# Sequence changes at the interface between an antibody Fv and a bacterial cupin domain protein

The target is a cupin domain protein from Rhodobacterales; cupins are a large family built on a small β-barrel fold. The sequence used may be one domain of the full protein.

Target sequence: MYKTITKAVLALLLSSTLAFAHDGERPTEHKGVSVSDRNALELGAQIPAMEGFQVRIRTVTVEPGGIVAAHDHSTRPGAYFVVRGDGINEYRADGTKVLVPAGTAVLEGREVDHWIVNEGGEAVFFVFDIVPVE

The site combines strand and loop residues. Val33, Val35, Val60 and Val68 offer a greasy surface, with His30 at its edge. Arg38, Arg56, Arg58 and Arg76 supply positive charge, Glu42 and Glu134 supply negative charge, and Asn39 and Ala40 lie between Arg38 and Glu42 in sequence.

The binder is an antibody Fv with one heavy and one light chain, each numbered sequentially from its first residue.

Starting heavy and light chains: VH: EVQLVESGGGLVQPGGSLRLSCAASGFTIGDKDMNWVRQAPGKGLEWVGFIGSFSDYDTTEYSTSVKGRFTISRDNSKNTLYLQMNSLRAEDTAVYYCARSGAFMALRFWGQGTLVTVSS VL: DIQMTQSPSSLSASVGDRVTITCRASSSVNYLHWYQQKPGKAPKLLIYDASKLQSGVPSRFSGSGSGTDYTLTISSLQPEDFATYYCQQTSSTPWTFGQGTKLEIK

A model of the two together, with the target as the first chain:
């Protein structure tokens, strides 16, 4: 039964209509997320080729049941480090799902398109990214 | 060219409500940290609050003077920032500016402001 | 809340003078900015992060300081520099402004 339903859904993914059936899994709004300890460094004075960019670092707290909405990193490469929590579920647009335990660093290159669901206790991340100044 | 245009100011009675708008052009409003700043007649600047970009998790922060009465939001489809002001008081009388943050949360781009007068 | 106190509250000066305005925070701050405001106009960012000159701002403006004590300097006043100046910290919310310094022609 389940494999048959999955195959039927995959067959419908060959059409634009079926692509819409999977969009309902991508959360579009953040839930239970707060930010503290914001800091930044302008990179032009550090490395001249990086003029116009900054590195940002923030502490992000995700409540039990919290969601970091779907987003990509095509214009803001970054990383996160899970400081505390019972492991968070990271979902990628390619269908990959992984449990990311505390103590894990995750790189977010330009190809990364993902969202996060915290099904455990309070999770805390250090989040780092490179974005344009201005 | 970045431009910010506030609207929605006017005369309102104490205890009333008013919604201010800030129309943005030259950038996508959800991509930037956006602020409200007010200035009472003849007085200095007072930061009212901000809404963080989508990459700042849409977080909101408010000054103690307005927390619980004012709400900052935006509508990305209209590229517009809002300030919903409830339970207005005479001391809320001010010109209200919207402003976009630049580096280190400095306020780089400003609108011309809209006047709110709270008077019976 | 971090209180920002500017000195002086007002100042009279002549074109060509060197002017210094100070800003003192009630506790140490990491991020301090300076704004200029002319009557009937929105504020304009001059200096960010204590000493960094905003694009399009004349080089006669400079900023310095750290911790609790910050200074805006105008090295040679021009007629267009008569305005009110504000400092602002963005280290801890609420992001507070100083009360302003009105710079008038002598």
């Amino acid at each position: 039964m389940y494999k048959t339903i999955t195959k039927a859904v995959l067959a419908l993914l060959l059409s634009s209509t079926l692509a819409f059936a999977h969009d309902g899994e991508r959360p579009t709004e953040h839930k239970g997320v707060s930010v503290s300890d914001r800091n930044a460094l302008e990179l032009g004075a550090q490395i001249p080729a990086m003029e116009g960019f900054q590195v940002r670092i923030r502490t992000v707290t995700v409540e039990p049941g919290g969601i970091v909405a779907a987003h990509d990193h095509s214009t803001r490469p970054g990383a996160y480090f899970v400081v505390r929590g019972d492991g968070i579920n990271e979902y990628r647009a390619d269908g990959t799902k992984v449990l990311v335990p505390a103590g894990t660093a995750v790189l977010e290159g330009r190809e990364v398109d993902h969202w996060i669901v915290n099904e455990g206790g309070e999770a805390v991340f250090f989040v780092f990214d490179i974005v344009p100044v201005e | 060219e970045v431009q910010l245009v506030e609207s929605g100011g006017g005369l309102v009675q104490p205890g009333g409500s008013l919604r201010l708008s800030c129309a943005a052009s030259g950038f996508t409003i959800g991509d930037k940290d956006m602020n409200w700043v007010r200035q009472a007649p003849g007085k200095g600047l007072e930061w009212v609050g901000f809404i963080g970009s989508f990459s700042d998790y849409d977080t909101t922060e408010y000054s103690t003077s307005v927390k619980g009465r004012f709400t900052i939001s935006r509508d990305n489809s209209k590229n517009t920032l809002y300030l919903q002001m409830n339970s207005l008081r005479a001391e809320d009388t001010a010109v209200y500016y919207c402003a976009r943050s630049g580096a280190f949360m400095a306020l780089r781009f400003w609108g011309q402001g809209t006047l709110v007068t709270v008077s019976s | 809340d971090i209180q920002m106190t500017q000195s002086p509250s007002s100042l009279s000066a002549s074109v060509g003078d060197r002017v210094t305005i100070t800003c003192r925070a009630s506790s140490s701050v990491n991020y301090l900015h300076w704004y200029q405001q002319k009557p009937g106009k929105a504020p304009k960012l001059l200096i960010y992060d204590a000493s960094k000159l905003q694009s399009g701002v004349p080089s006669r403006f400079s900023g310095s300081g750290s911790g609790t004590d910050y200074t805006l300097t105008i090295s040679s006043l021009q007629p267009e520099d008569f305005a009110t100046y504000y400092c602002q910290q963005t280290s801890s919310t609420p992001w507070t402004f100083g009360q302003g310094t009105k710079l008038e022609i002598k």

In the starting model, heavy Tyr57 covers the valines and His30, while heavy Asp56 forms salt bridges with target Arg38 and Arg58. Heavy Phe104 packs on target Ala40 and Glu42. Light Tyr31 hydrogen-bonds to target Asn39, and light Lys52 pairs with target Glu42. Heavy Lys32 and Arg108 sit near target Glu134.

Both the structures and the outcomes below are computed; no experiment has tested any of them. Each mutant is compared with the reference, meaning the best design so far.

## 1. Heavy D56E, Y57H and R100H

In the heavy D56E/Y57H/R100H variant, predicted recognition of the target is much poorer than in the reference, which stays unchanged. Glu56 keeps the salt bridges to target Arg38 and Arg58 and adds one to Arg56. His57 still packs on His30, Val33, Val35 and Val60 but loses Val68. Arg100 only grazes target Glu134, and His100 makes no steady contact. The smaller, more polar ring at position 57 may suit the valines less well, though the three replacements cannot be separated.

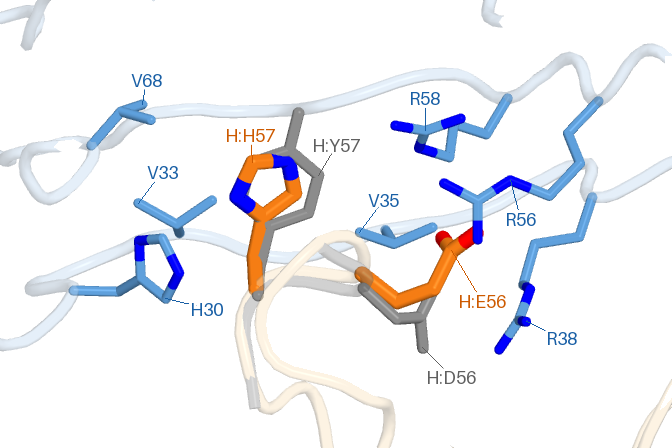
Close-up of heavy Y57H and D56E near target His30, Val33, Val35, Arg38, Arg56, Arg58 and Val68, with old side chains in gray, new ones in orange and target residues in blue. Only one of the repeated predictions is pictured each time, with dashes for its possible hydrogen bonds; only those that persist from model to model count as bonds in the text.

## 2. Light Y31F

For binding to the target, light Y31F is predicted to be beneficial, and the mutant becomes the new reference. Light Tyr31, in the first CDR, hydrogen-bonds to target Asn39. Phe31 has no hydroxyl, so that bond disappears, and the ring packs on Asn39 instead. The change trades a polar contact for an aromatic one. A plausible reason for the gain is that Phe has no hydroxyl to strip of water on binding.

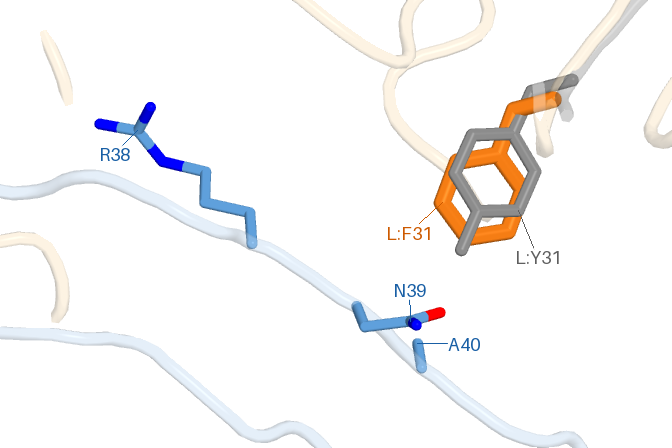
Close-up of light Y31F near target Arg38, Asn39 and Ala40.

## 3. Heavy K32R

The heavy K32R variant is predicted to associate with the target about as readily as the reference, which is retained. In the reference, heavy Lys32 packs on target Glu134 and forms a salt bridge with it. Arg32 carries the same positive charge but scarcely meets Glu134 in the model. Losing this contact without a visible penalty suggests that the ion pair contributes little, perhaps because water already satisfies both charges.

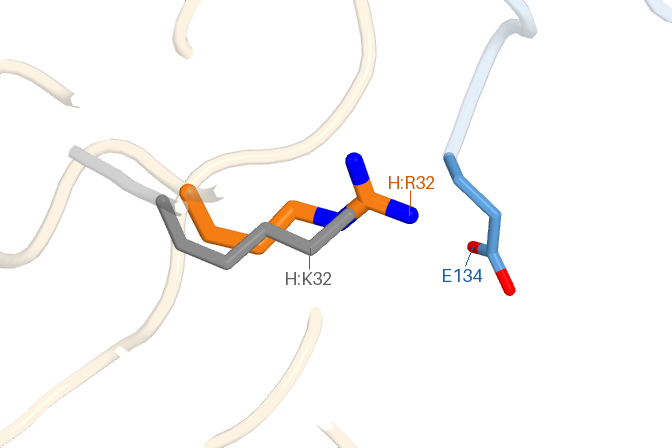
Close-up of heavy K32R near target Glu134.

## 4. Heavy F104Y

For heavy F104Y, the model expects binding to hold at about the same level, so the reference does not change. Heavy Phe104, in the third CDR, packs on target Ala40 and Glu42. Tyr104 keeps both contacts, and its side chain adds a hydrogen bond to the backbone of Glu42. Nearby, heavy Lys32 exchanges its packing and salt bridge with Glu134 for a hydrogen bond to that residue's backbone, while heavy Arg108 does the reverse, giving up a backbone bond for a salt bridge. These exchanges may roughly cancel.

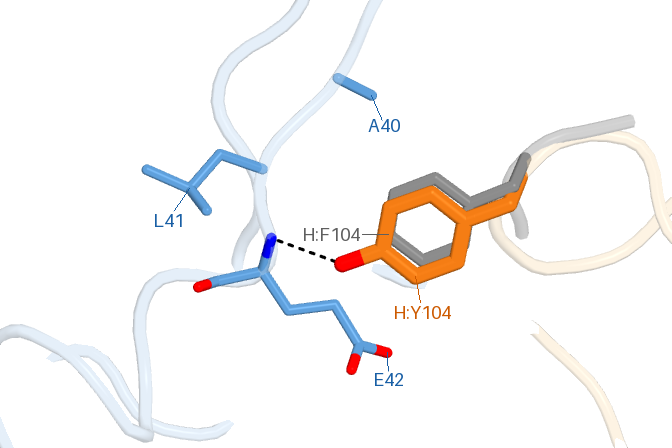
Close-up of heavy F104Y near target Ala40, Leu41 and Glu42.

## 5. Heavy A103I, heavy F104L and light W95Y

After heavy A103I and F104L with light W95Y, the binder is predicted to hold on to the target more tightly than the reference does, and all three replacements are carried forward. Heavy Ala103 only brushes target Glu42, Val133 and Glu134, whereas Ile103 packs on Ala40, Leu41, Glu42 and Gln54. Leu104 packs on Asn39 and Ala40, where Phe104 covered Ala40 and Glu42. Light residue 95 stays at the margin, near Arg38, as either Trp or Tyr.

Light Tyr48 also gains packing on Glu42, while the salt bridges from heavy Asp56 to Arg58 and from light Lys52 to Glu42 are lost. The larger hydrophobic side chain at 103 may help, but the trial does not show which replacement matters.

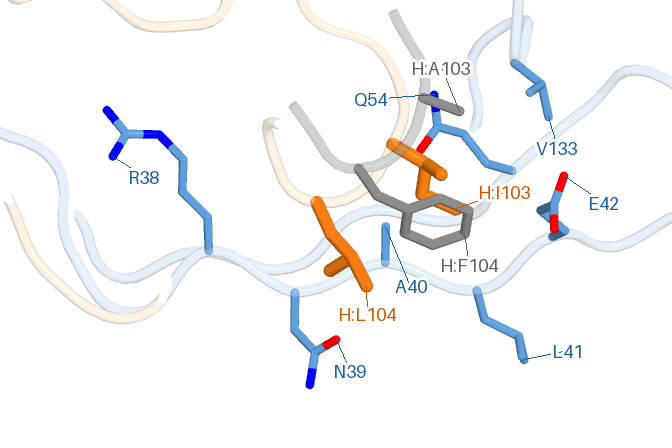
Close-up of heavy A103I and F104L near target Arg38, Asn39, Ala40, Leu41, Glu42, Gln54 and Val133.

## 6. Heavy F54E, S55H and R108I

In the heavy F54E/S55H/R108I variant, recognition of the target is predicted to be poorer than in the reference, which is kept. Heavy Phe54 packs on target His30 and Ala69, and its backbone hydrogen-bonds to His30; Glu54 retains only a glancing touch on His30. His55 keeps the packing on Arg76 but loses Ser55's hydrogen bonds to Arg56 and Arg58. Ile108 no longer reaches Glu134.

Heavy Asp33 and Asp56 each gain a salt bridge with Arg58, which evidently does not compensate. The loss of hydrophobic and polar contacts together fits the result, without singling out one replacement.

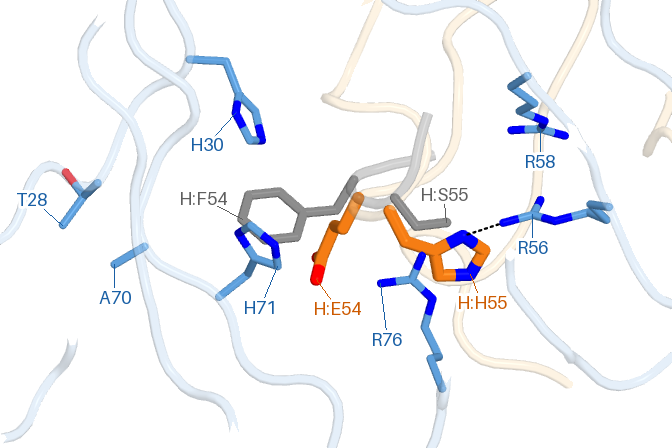
Close-up of heavy S55H and F54E near target Thr28, His30, Arg56, Arg58, Ala70, His71 and Arg76.

## 7. Heavy F54V

For binding to the target, heavy F54V is predicted to be detrimental, and Phe54 remains in the reference. This mutant tests the position alone. The packing of Phe54 on target His30 and Ala69 vanishes, as does its backbone hydrogen bond to His30, and Val54 makes no steady contact. Valine is hydrophobic but much smaller than phenylalanine, so it is probably too short to fill the same space.

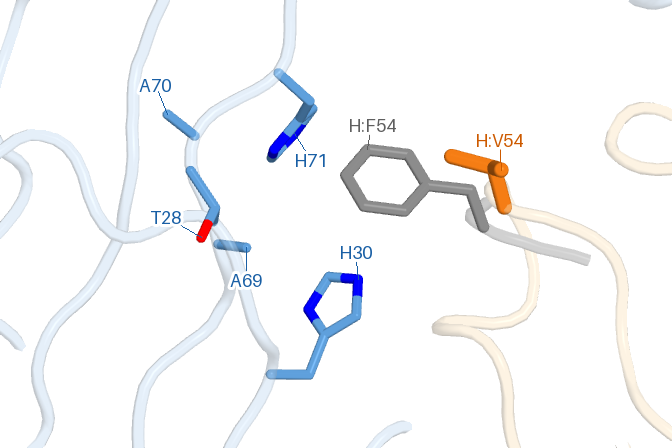
Close-up of heavy F54V near target Thr28, His30, Ala69, Ala70 and His71.

## 8. Heavy K32R, heavy Y57Q and light Y95F

The mutant with heavy K32R and Y57Q and light Y95F is predicted to associate with the target far less readily than the reference, which stands. Heavy Tyr57 packs on target His30, Val33, Val35, Val60 and Val68; Gln57 keeps only His30 and Val33. Arg32 hydrogen-bonds to the backbone of Glu134, and light Phe95 loses Tyr95's slight contact with Arg38.

Heavy Ile103 and Leu104 also shift, losing Ala40 and Asn39 respectively, and light Tyr48 loses its hydrogen bond to Glu42. A polar, non-aromatic side chain facing the valines is a likely contributor, although the replacements were made together.

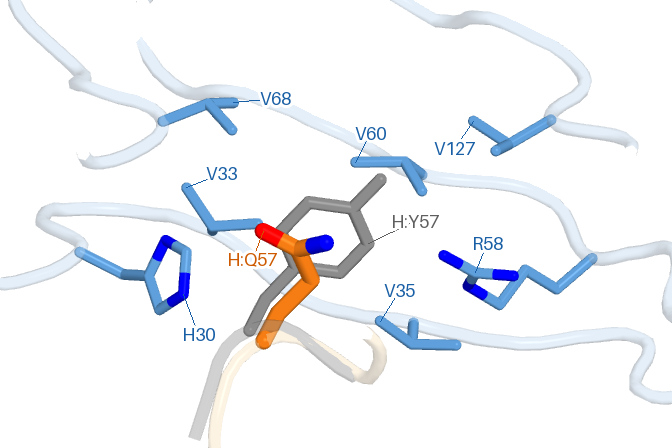
Close-up of heavy Y57Q near target His30, Val33, Val35, Arg58, Val60, Val68 and Val127.

## 9. Heavy L107G

For heavy L107G, the model expects binding to hold, with no clear difference from the reference, which stays in place. Heavy Leu107 lies in the third CDR but makes no steady contact with the target, and neither does Gly107. Removing a side chain that does not meet the target would be expected to cost little. Glycine can loosen a loop, but no such penalty is apparent here.

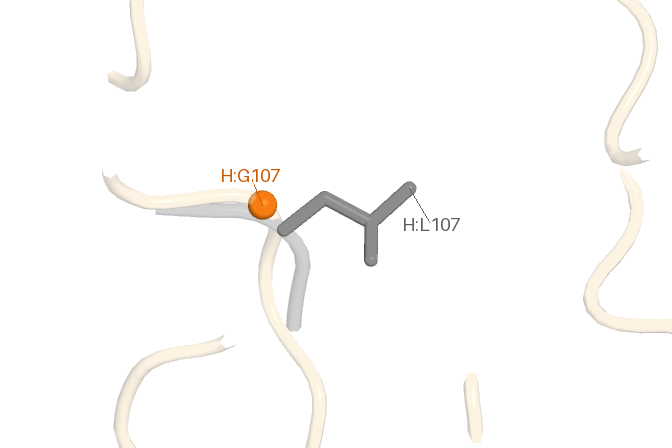
Close-up of heavy L107G, with no target residue close enough to be drawn.

## 10. Heavy F109Y

After heavy F109Y, the binder is predicted to hold on to the target about as tightly as the reference does, and the reference is unchanged. Heavy Phe109 merely grazes target Glu134, while Tyr109 forms a hydrogen bond with it. The added bond brings no clear gain, perhaps because Glu134 gives up contact with water to make it.

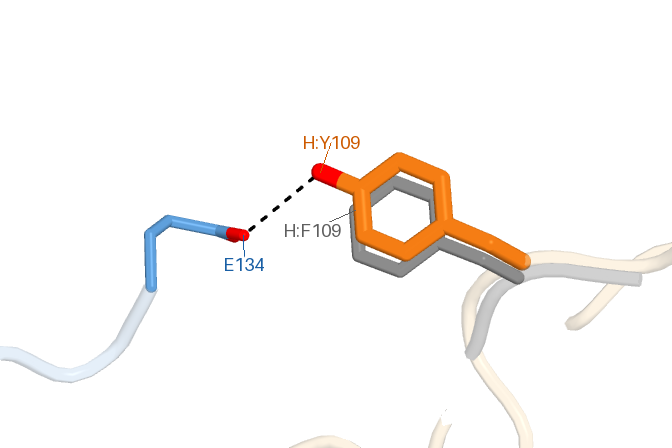
Close-up of heavy F109Y near target Glu134.

## 11. Heavy M105Y

In the heavy M105Y variant, predicted recognition of the target is about equal to that of the reference, which is retained. Heavy Met105 has no steady target contact, whereas Tyr105 packs on target Arg38. Heavy Asp56 and Glu61 gain salt bridges with Arg58 and Arg38, and heavy Ile103 picks up Val133.

Against this, Ile103 loses Ala40, heavy Leu104 loses Asn39 and light Tyr48 loses its hydrogen bond to Glu42. The new polar contacts may be offset by the weakened packing around Asn39 and Ala40.

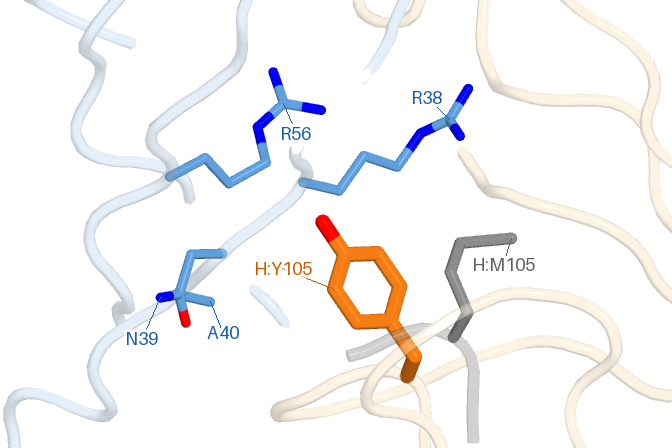
Close-up of heavy M105Y near target Arg38, Asn39, Ala40 and Arg56.

## 12. Heavy Y57M, I103H and R108M

For binding to the target, the combination of heavy Y57M, I103H and R108M is predicted to be detrimental, and none of it is carried forward. Met57 still packs on target His30, Val33, Val35 and Val68 but loses Val60. His103 gains a hydrogen bond to Glu42 and packs on Val133, yet gives up Ala40, Leu41 and Gln54. Met108 keeps its packing on Glu134.

Heavy Thr59 also loses its contacts with Val35 and Arg38. Reduced hydrophobic coverage at 57 and 103 could explain the decline, but the shares are unknown.

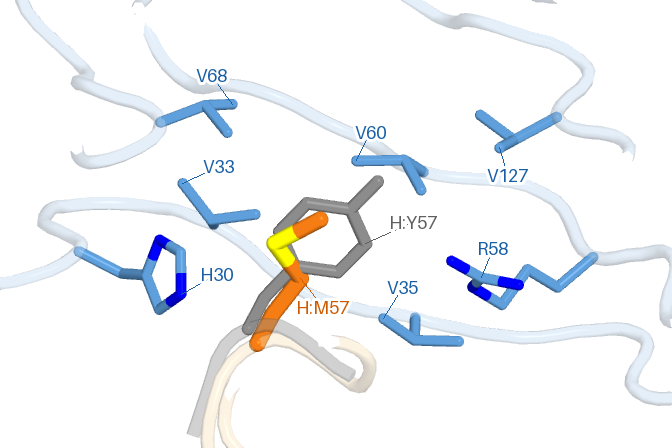
Close-up of heavy Y57M near target His30, Val33, Val35, Arg58, Val60, Val68 and Val127.

## 13. Heavy D56S

The heavy D56S variant is predicted to associate with the target about as readily as the reference, which keeps Asp56. In the reference, heavy Asp56 forms a salt bridge with target Arg38. Ser56 has no charge and hydrogen-bonds to Arg58 instead, while heavy Thr59 loses its hydrogen bond to Arg38. The new bond may partly replace the ion pair, which does not appear essential by itself.

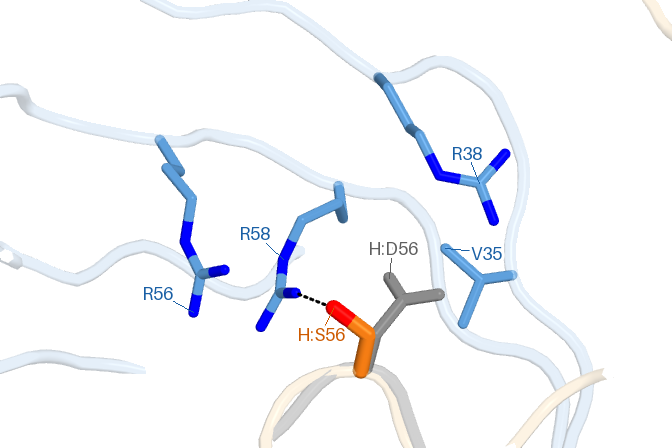
Close-up of heavy D56S near target Val35, Arg38, Arg56 and Arg58.

## 14. Heavy F50D

For heavy F50D, the model expects binding to fall sharply, so Phe50 stays in the reference. Heavy Phe50, at the start of the second CDR, packs on target Arg38; Asp50 hardly meets it. Opposite charges might be expected to attract here, and heavy Asp56 and light Lys52 do gain salt bridges with Arg58 and Glu42.

Heavy Ile103 and Leu104, however, lose Ala40 and Asn39. The likely reason for the fall is that a small, charged side chain cannot replace the broad aromatic surface of Phe50.

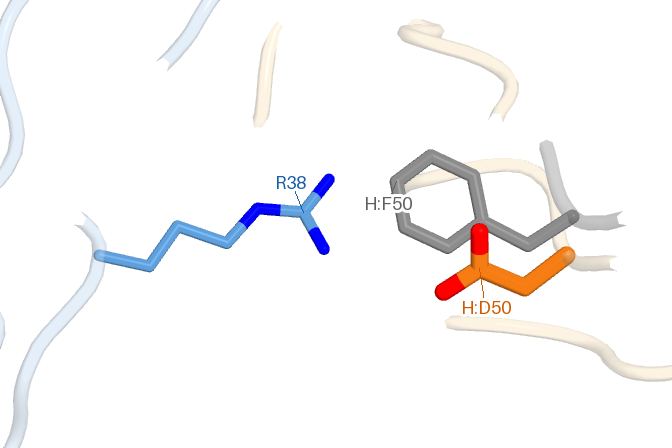
Close-up of heavy F50D near target Arg38.

## 15. Heavy K32H

After heavy K32H, the binder is predicted to hold on to the target about as tightly as the reference does, and Lys32 is kept. Heavy Lys32 packs on target Glu134, while His32 makes no steady contact. As histidine is shorter and often uncharged, the contact with Glu134 seems to add little at this position.

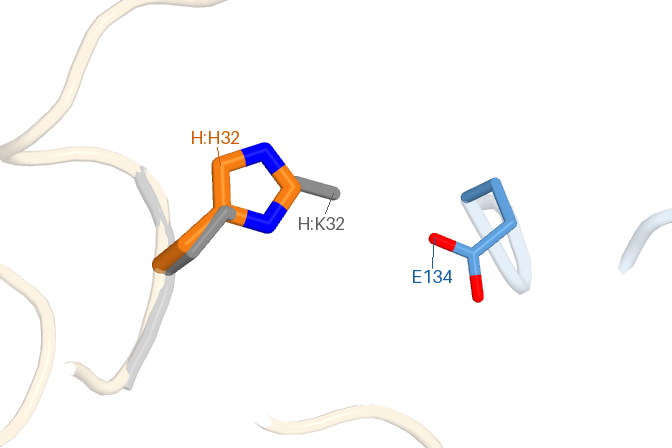
Close-up of heavy K32H near target Glu134.

## 16. Heavy D56P, heavy L104Y and light F31I

In the variant with heavy D56P and L104Y and light F31I, recognition of the target is predicted to be much poorer than in the reference, which is unchanged. The reference has heavy Asp56 paired with target Arg38, heavy Leu104 packed on Asn39 and Ala40, and light Phe31 packed on Asn39. The mutant's placement on the target is too uncertain for its new contacts to be read. Proline's rigidity may disturb the second CDR, but the model cannot assign the loss to any one replacement.

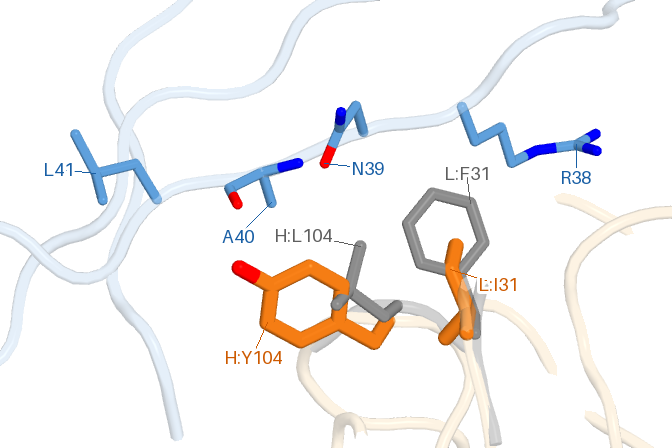
Heavy L104Y and light F31I laid onto the earlier design's pose, near target Arg38, Asn39, Ala40 and Leu41.

## 17. Heavy Y57R

For binding to the target, heavy Y57R is predicted to be strongly detrimental, and Tyr57 remains. This mutant isolates the position. Heavy Tyr57 packs on target His30, Val33, Val35, Val60 and Val68, but the Arg57 mutant has no dependable modelled placement, so its contacts cannot be described. A likely reason is that a charged side chain is costly to bury against valines.

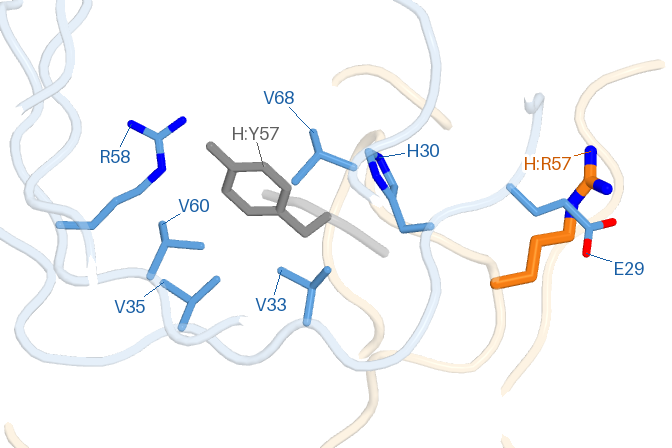
Heavy Y57R laid onto the earlier design's pose, near target Glu29, His30, Val33, Val35, Arg58, Val60 and Val68.

## Final design

The overall best is the mutant from trial 5, which carries light Y31F and W95Y with heavy A103I and F104L. It is predicted to bind far better than the starting design.

Final heavy and light chains: VH: EVQLVESGGGLVQPGGSLRLSCAASGFTIGDKDMNWVRQAPGKGLEWVGFIGSFSDYDTTEYSTSVKGRFTISRDNSKNTLYLQMNSLRAEDTAVYYCARSGILMALRFWGQGTLVTVSS VL: DIQMTQSPSSLSASVGDRVTITCRASSSVNFLHWYQQKPGKAPKLLIYDASKLQSGVPSRFSGSGSGTDYTLTISSLQPEDFATYYCQQTSSTPYTFGQGTKLEIK

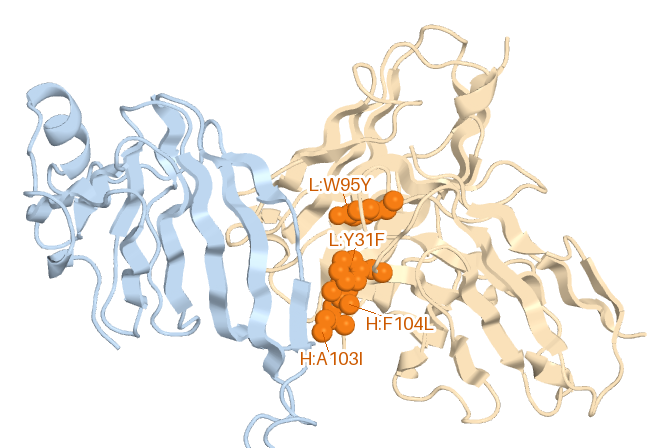
The whole final complex, with the target in pale blue, the binder in pale orange and the side chains that differ from the start as orange spheres.

## What this target wants from a binder

The predictions favor a broad hydrophobic and aromatic footprint centered on the second heavy CDR. Heavy position 57 calls for tyrosine against target His30 and the valines: arginine fails alone, and histidine, glutamine and methionine appear only in losing combinations. Heavy 50 favors phenylalanine over aspartate beside Arg38, even though the charges are opposite. Heavy 54 favors phenylalanine near His30 and Ala69; valine is too small, and glutamate appears only in a losing combination.

Around target Asn39 to Glu42, light Phe31 is favored over tyrosine. Heavy Ile103 and Leu104 improve the prediction together with light Tyr95, so their separate shares remain open.

Polar contacts at the edges matter less than they look. Heavy 32 tolerates arginine or histidine, heavy 56 tolerates serine, and a new hydrogen bond from heavy Tyr109 to Glu134 adds nothing clear. Heavy 105 and 107 also tolerate the single changes tried. The roles of heavy Ser55 and Arg108 stay unresolved, because both were changed only in combinations.

The predictions therefore advise against placing charged or small side chains where the large aromatics sit, and against giving up hydrophobic coverage for an extra salt bridge.